# Designing a minibinder against the leucine-responsive regulatory protein

The binder covers a strand of the leucine-responsive regulatory protein from Pseudomonadota, together with the following loop and a neighboring helical surface. This site offers backbone hydrogen bonds, hydrophobic side chains and several charges.

Target sequence: MSKDKVTIDRIDRKILRILQERGRISNVALAREVGLSPTPCLERVRKLERDGVILGYNARIDPDKLGTPLLVFVEITLSKTSSDVFAEFSDAARKTEEILECHLVSGDFDFLLKARVADMAAYRKLLGETLLNMPGVNESRTYVVMEAVKQENKVVIKG

Starting minibinder, 76 residues: MKKFENSKGEFDFKKKKLTLVSPEDGNIVETLKLVGVIIDVKKGKIIETAYVVDKDGNRFVLEFEDGIPTLVKESR

Predicted complex (target, then binder):
């Protein structure tokens, strides 16, 4: 008798909203804020983790303080010389540390990349030595971010 | 137009400035407000395009190949 479909009730939504903002909150404090005793609160959190609703916990790090303040988005167009070129490019992108995001998109180009580097000289090097040597790359267009107006890394939770 | 000819461009994204310097004497030819940068790769060529504004509000589109302007257009 399996009734373990992923279900997310109102209390679970409160837990998720709090954890998304304060991932290091103690279970006692979390329980108090959602109106539970610690044991049932912990059980709910662990179920959300087992069910893959909570994917993990990470520190948010300021790239400016780590020496990679320059943010770029890169449109990539591949030469369509074989049916495997998209998979080959995707595999190369997964292995490239400077590439923070890589999305197969619809439109006039094939992939949209997000990357961070120290400065323009570092980007010219990444472009010339890495990006242009990736499988099938034919053309690219780089947009340098002049200002990050909003960067949210969270899911809107209603209810 | 000719005042930017053969100038080398130095980008400062934090201050949003593009500084053009003379290779002949090393002096600053112009400091421009940097509005945007696009980098294109097409047919094996890398072209950097800078969108800038001077102190009088005139808009320019500068294209660089190997750090040296190859085309200067006054926008609008």
């Amino acid at each position: 008798m399996s009734k373990d479909k992923v279900t997310i009730d109102r209390i679970d939504r409160k837990i998720l909203r709090i954890l998304q903002e304060r991932g290091r909150i103690s279970n006692v404090a979390l329980a108090r804020e959602v109106g539970l005793s610690p044991t049932p609160c912990l059980e709910r959190v662990r179920k959300l983790e087992r069910d893959g609703v909570i994917l993990g916990y990470n520190a948010r790090i300021d790239p400016d303080k780590l020496g990679t303040p320059l943010l770029v988005f890169v449109e990539i167009t591949l030469s369509k010389t074989s049916s495997d070129v998209f998979a080959e490019f995707s595999d190369a992108a997964r292995k490239t540390e400077e590439i923070l995001e890589c999305h197969l998109v619809s439109g006039d180009f094939d992939f949209l990349l997000k990357a961070r580097v120290a400065d323009m000289a570092a980007y010219r090097k990444l472009l010339g030595e890495t990006l242009l040597n990736m499988p099938g790359v034919n053309e690219s267009r780089t947009y340098v971010v002049m200002e990050a107006v909003k960067q949210e890394n969270k899911v809107v939770i209603k209810g | 137009m000719k005042k930017f000819e053969n100038s080398k461009g130095e980008f400062d994204f934090k201050k949003k400035k593009l500084t053009l310097v003379s290779p002949e004497d090393g002096n600053i030819v112009e400091t421009l407000k940097l509005v945007g940068v696009i980098i294109d790769v097409k047919k094996g060529k890398i072209i950097e395009t800078a969108y800038v504004v001077d102190k009088d509000g005139n808009r320019f589109v500068l294209e660089f190949e190997d750090g040296i302007p190859t085309l200067v257009k006054e926008s609008r």

The binder's third strand pairs with the target's strand at Ser140, Thr142 and Val144. Each variant is built from, and compared with, the best design so far, called the parent. All structures and outcomes here are computed, and none has been checked by experiment.

## 1. G36K, D40E and V41L

Predicted binding after G36K, D40E and V41L is sharply reduced. The binder's Asp40 forms a salt bridge with the target's Arg141, whereas the longer Glu40 only rests against it, suggesting that reach matters as well as charge. Leu41 retains contact with the target's Leu127 and Leu132, Lys36 finds no steady partner, and Phe11 leaves the target's Met120. The parent stays.

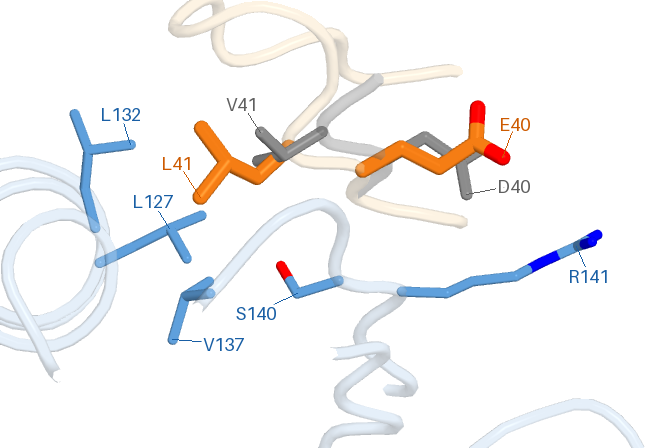
V41L and D40E near the target's Leu127, Leu132 and Arg141, with old side chains gray, new ones orange and target residues blue. Throughout, dashed lines are the polar contacts of just the one model drawn; some don't hold up in repeat predictions, and the text doesn't count them.

## 2. V37Q and K42E

With V37Q and K42E, modelled engagement with the target fades markedly. On the binder's pairing strand, Gln37 preserves valine's backbone hydrogen bond and packing with the target's Val144, but brings a polar group to a hydrophobic spot. Replacing Lys42 with glutamate puts a negative charge beside the target's Glu139, probably causing repulsion. The binder's Phe11 again loses its contact.

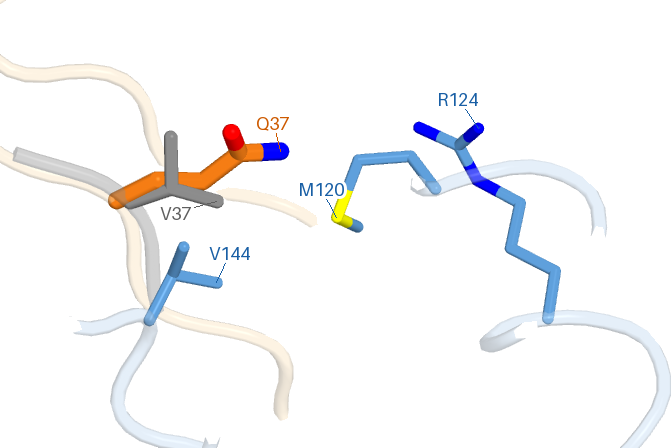
V37Q with the target's Met120, Arg124 and Val144.

## 3. K16R, L34Y and I39V

K16R, L34Y and I39V give a much worse predicted binder. Arg16 trades lysine's salt bridge with the target's Glu147 for a hydrogen bond to the backbone of Met146, which Tyr34 touches as leucine does. The shorter Val39 no longer reaches the target's Met120, and the binder's Phe13 loses both methionines. The weakened hydrophobic packing may contribute, but no single substitution can be blamed.

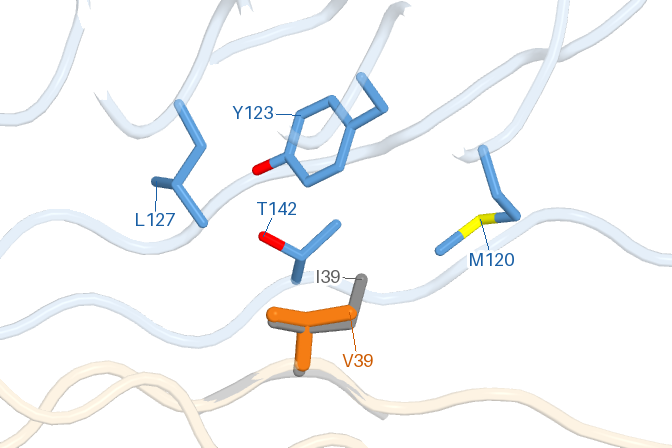
I39V with the target's Met120, Tyr123, Leu127 and Thr142.

## 4. F11Y, V41A and G67A

For the variant carrying F11Y, V41A and G67A, computed binding is stronger than the parent's. Tyr11 keeps an aromatic ring on the target's Met120. Ala41 gives up the target's Leu127 while retaining Leu132 and the backbone hydrogen bond to Ser140; Ala67, in a loop, has no steady target contact. A small residue at 41 may let the strands settle together more easily, though its effect is not isolated. All three substitutions carry forward.

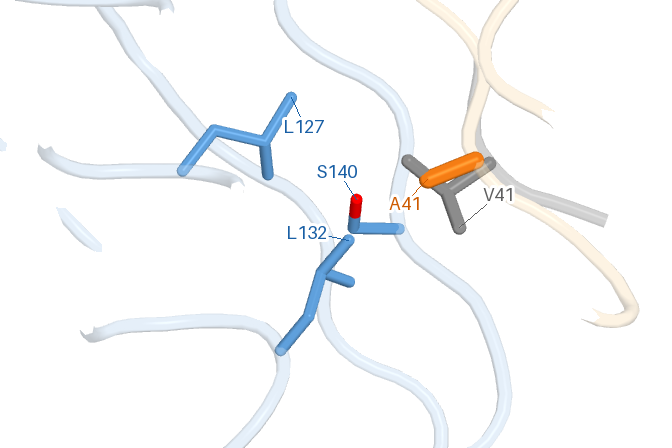
V41A with the target's Leu127, Leu132 and Ser140.

## 5. Y11L, L34F and I46L

The takeaway for Y11L, L34F and I46L is that predicted binding deteriorates greatly. Leu11 only grazes the target's Met120, where the aromatic ring packs well. Ile46, on the binder's fourth strand, lies against the target's Leu127 and Leu132, but Leu46 merely brushes the first, so side-chain shape appears to matter. Phe34 still meets the target's Met146, while the binder's Lys16 loses its salt bridge.

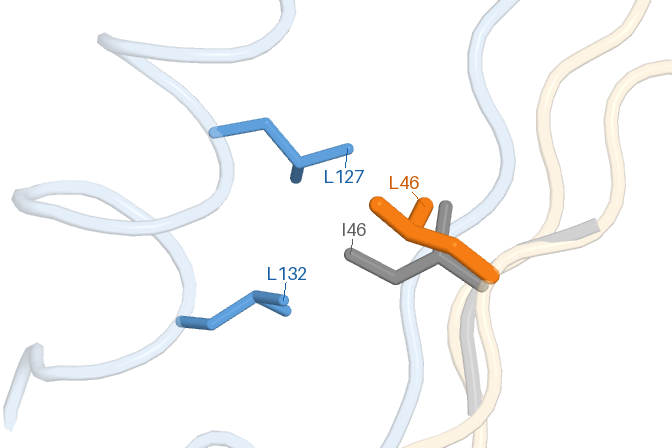
I46L with the target's Leu127 and Leu132.

## 6. K14Y, I39Y and D40H

After K14Y, I39Y and D40H, predicted binding falls steeply. The complex has no reliable pose, so the new contacts are unknown. In the parent, Ile39 sits among the target's Met120, Tyr123 and Thr142, where tyrosine may be too bulky. Histidine also removes the negative charge facing the target's Arg141. The replaced loop residue Lys14 has no steady partner.

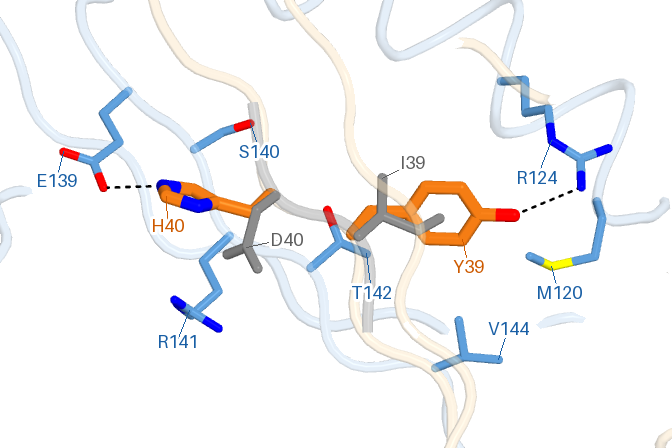
I39Y and D40H with target residues including Met120, Arg141 and Thr142.

## 7. I39V and K73R

Modelled engagement remains about steady with I39V and K73R. Val39 loses the target's Met120 but keeps Tyr123 and the backbone hydrogen bond to Thr142. Neither residue at binder position 73 makes lasting target contact. Valine thus seems tolerable at 39, although this variant is not retained.

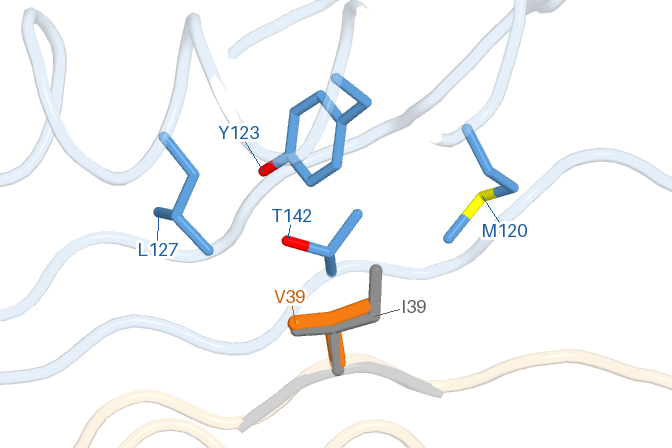
I39V beside the target's Met120, Tyr123, Leu127 and Thr142.

## 8. I28V and S75A

I28V and S75A bring essentially no change in predicted binding. The binder's position 28 lies in a loop and position 75 on its last strand. Neither engages the target before or after, which fits the outcome, and the parent stays.

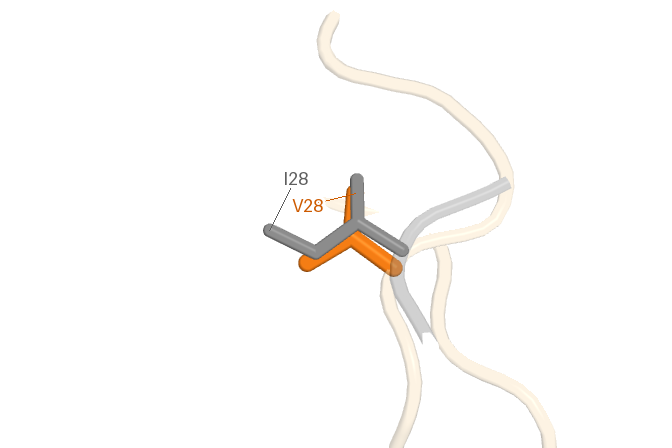
I28V, with no target residue near enough to draw.

## 9. K14H, L34Q and D40K

With K14H, L34Q and D40K, computed binding is far weaker than the parent's. Lys40 replaces the salt bridge to the target's Arg141 with two neighboring positive charges, a plausible penalty. Gln34 still touches the target's Met146 but is a more polar partner than leucine. His14, like lysine, makes no steady contact.

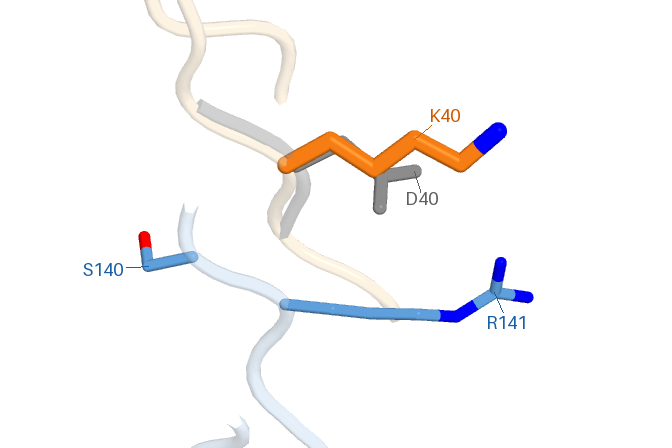
D40K with the target's Ser140 and Arg141.

## 10. K14E, K42R and E48I

For K14E, K42R and E48I, the prediction is that binding deteriorates. Two salt bridges disappear: binder Lys42 to target Glu139, and binder Glu48 to target Arg124. Arg42 and Ile48 still pack against the target, and Glu14 stays free of it. New contacts elsewhere, including the binder's Ile68 with the target's Leu132, apparently fail to compensate.

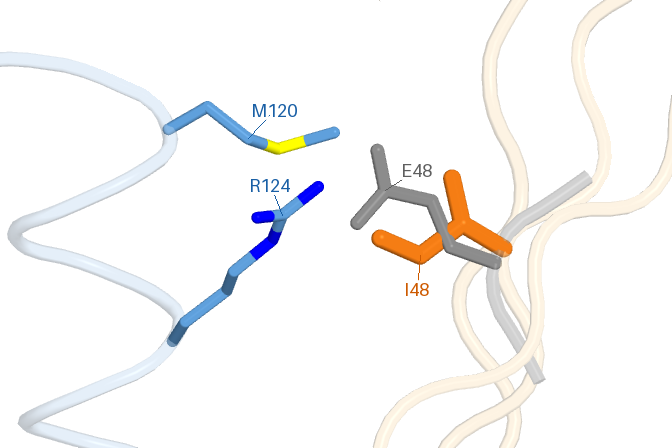
E48I with the target's Met120 and Arg124.

## 11. K14Q, K16Y and E48R

Predicted binding after K14Q, K16Y and E48R is heavily reduced, and the variant cannot be placed confidently. Judging from the parent, Tyr16 removes the charge that pairs with the target's Glu147, while Arg48 would set a positive charge against the target's Arg124. Either could matter; binder position 14 has no steady contact to lose.

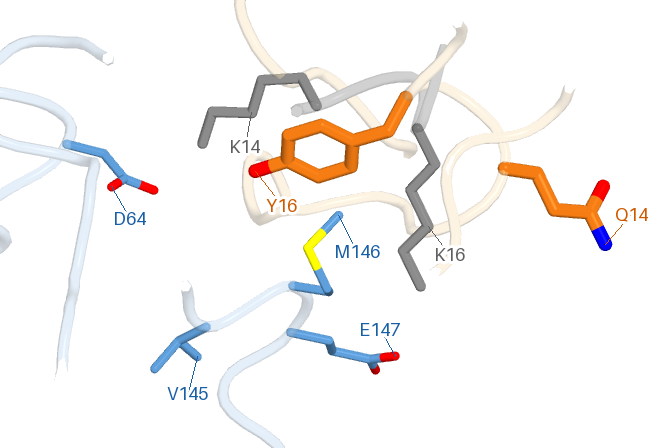
K16Y and K14Q with the target's Asp64, Val145, Met146 and Glu147.

## 12. I39V and P69V

With I39V and P69V, engagement is expected to strengthen. Val39 retains packing and backbone hydrogen bonding with the target's Thr142 but loses Met120 and Tyr123. Position 69 makes no steady target contact, so the contacts do not explain the gain. Since I39V with K73R is roughly neutral, replacing proline may help by regularizing the binder's sixth strand. Both substitutions enter the new parent.

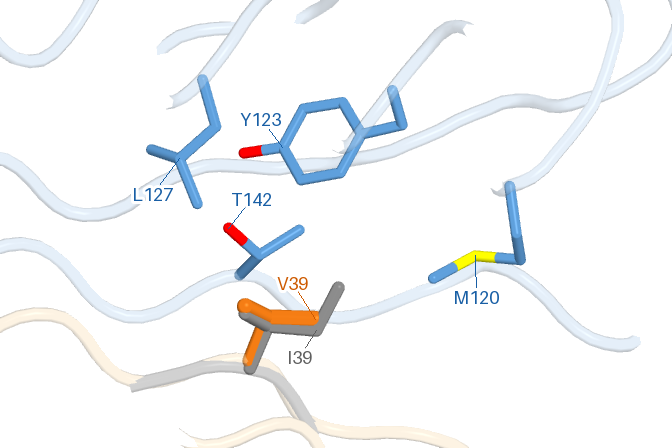
I39V among the target's Met120, Tyr123, Leu127 and Thr142.

## 13. E5I and F64L

E5I and F64L leave predicted binding about the same. These binder positions, in a loop and the fifth strand respectively, have no lasting target contact with either old or new side chains. Neither substitution is kept.

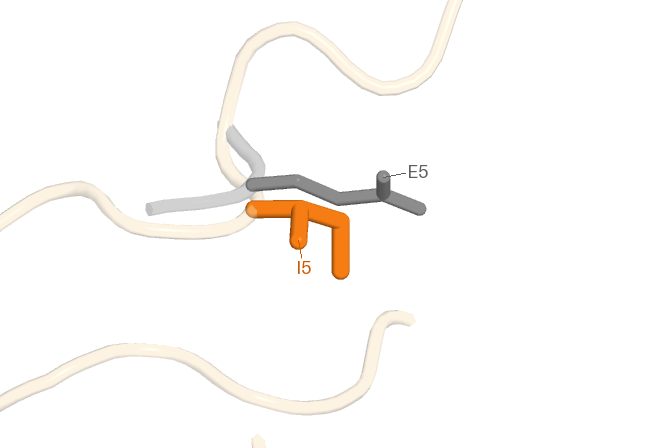
E5I, with no target residue within drawing range.

## 14. M1P and K2S

For M1P and K2S, computed binding is much weaker than the parent's, and no dependable pose emerges. Neither of the binder's first two residues holds the target in the parent, so contacts offer no explanation.

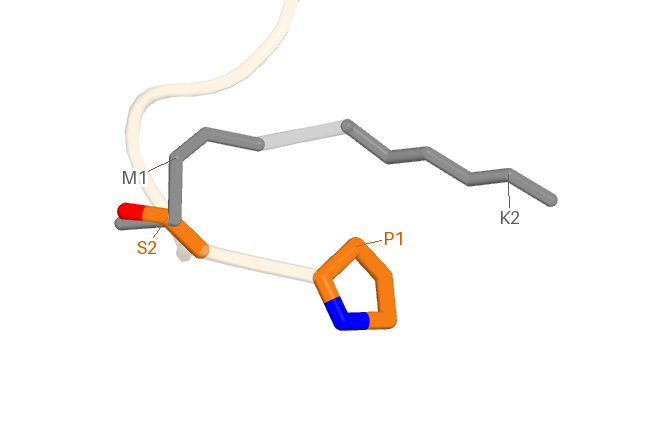
M1P and K2S laid onto the parent's pose, with no target residue near enough to draw.

## 15. D25T and F60L

The takeaway for D25T and F60L is that predicted binding holds roughly steady. The binder loses a loop charge and an aromatic ring on its fifth strand, but neither position engages the target before or after. The parent is unchanged.

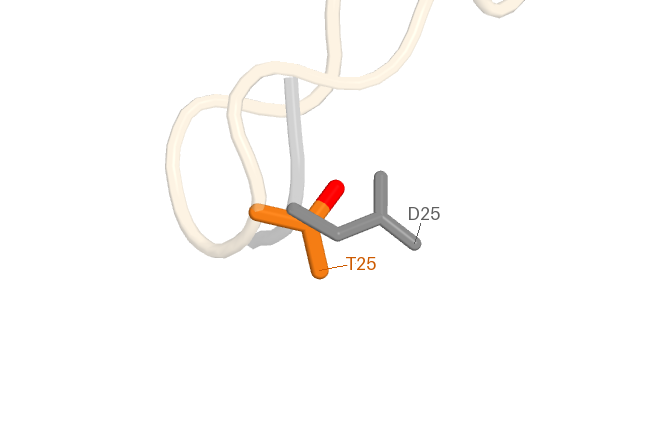
D25T, with no target residue close enough to show.

## 16. V37M and D40Q

After V37M and D40Q, predicted binding drops sharply. Met37 reaches the target's Met120 but loses the backbone hydrogen bond to Val144, and neutral Gln40 cannot form the salt bridge to Arg141. The binder's Val39 also stops packing on the target's Thr142, suggesting a disturbed strand pairing. A new salt bridge from binder Lys14 to target Asp64 is evidently not enough.

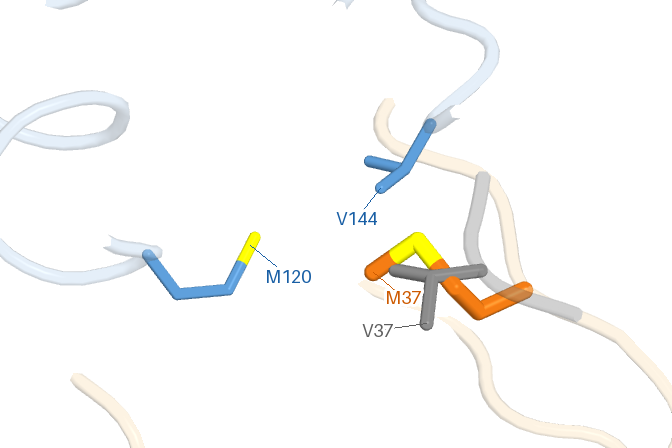
V37M with the target's Met120 and Val144.

## What this target wants from a binder

The best design is variant 12, carrying F11Y, I39V, V41A, G67A and P69V. It is predicted to bind better than the start, with a confidently modelled interface.

Final sequence: MKKFENSKGEYDFKKKKLTLVSPEDGNIVETLKLVGVIVDAKKGKIIETAYVVDKDGNRFVLEFEDAIVTLVKESR

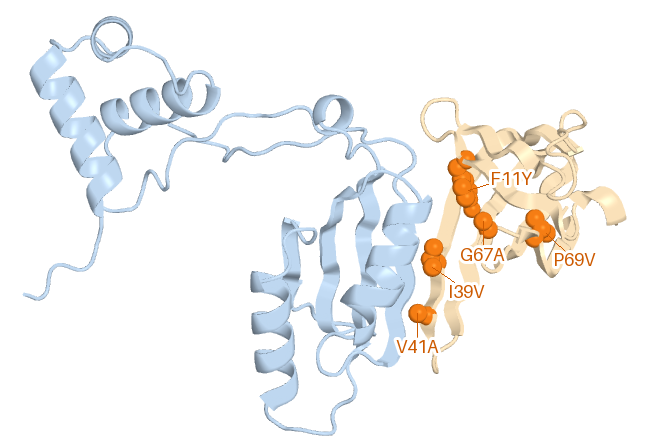
The final complex, target pale blue and binder pale orange, with side chains that differ from the start shown as orange spheres.

The predictions favor a paired strand with compact side chains: the binder's Val37, Val39 and Ala41 hydrogen-bond to the backbone of the target's Val144, Thr142 and Ser140. Hydrophobic packing surrounds it. Aromatic binder residues at 11 and 13 cover the target's Met120, Leu34 meets Met146, Ile38 lies on Arg141 and Tyr143, and Ile46 covers Leu127 and Leu132.

They also favor four charge pairs, binder first: Lys16 with Glu147, Asp40 with Arg141, Lys42 with Glu139, and Glu48 with Arg124. Every variant replacing one of these binder residues fares worse in the models, even when charge is conserved.

Because substitutions always come in groups, individual preferences remain inferences. With that caveat, the predictions argue against larger side chains at binder positions 37, 39 and 41, leucine at 11 or 46, and like charges facing each other across the interface.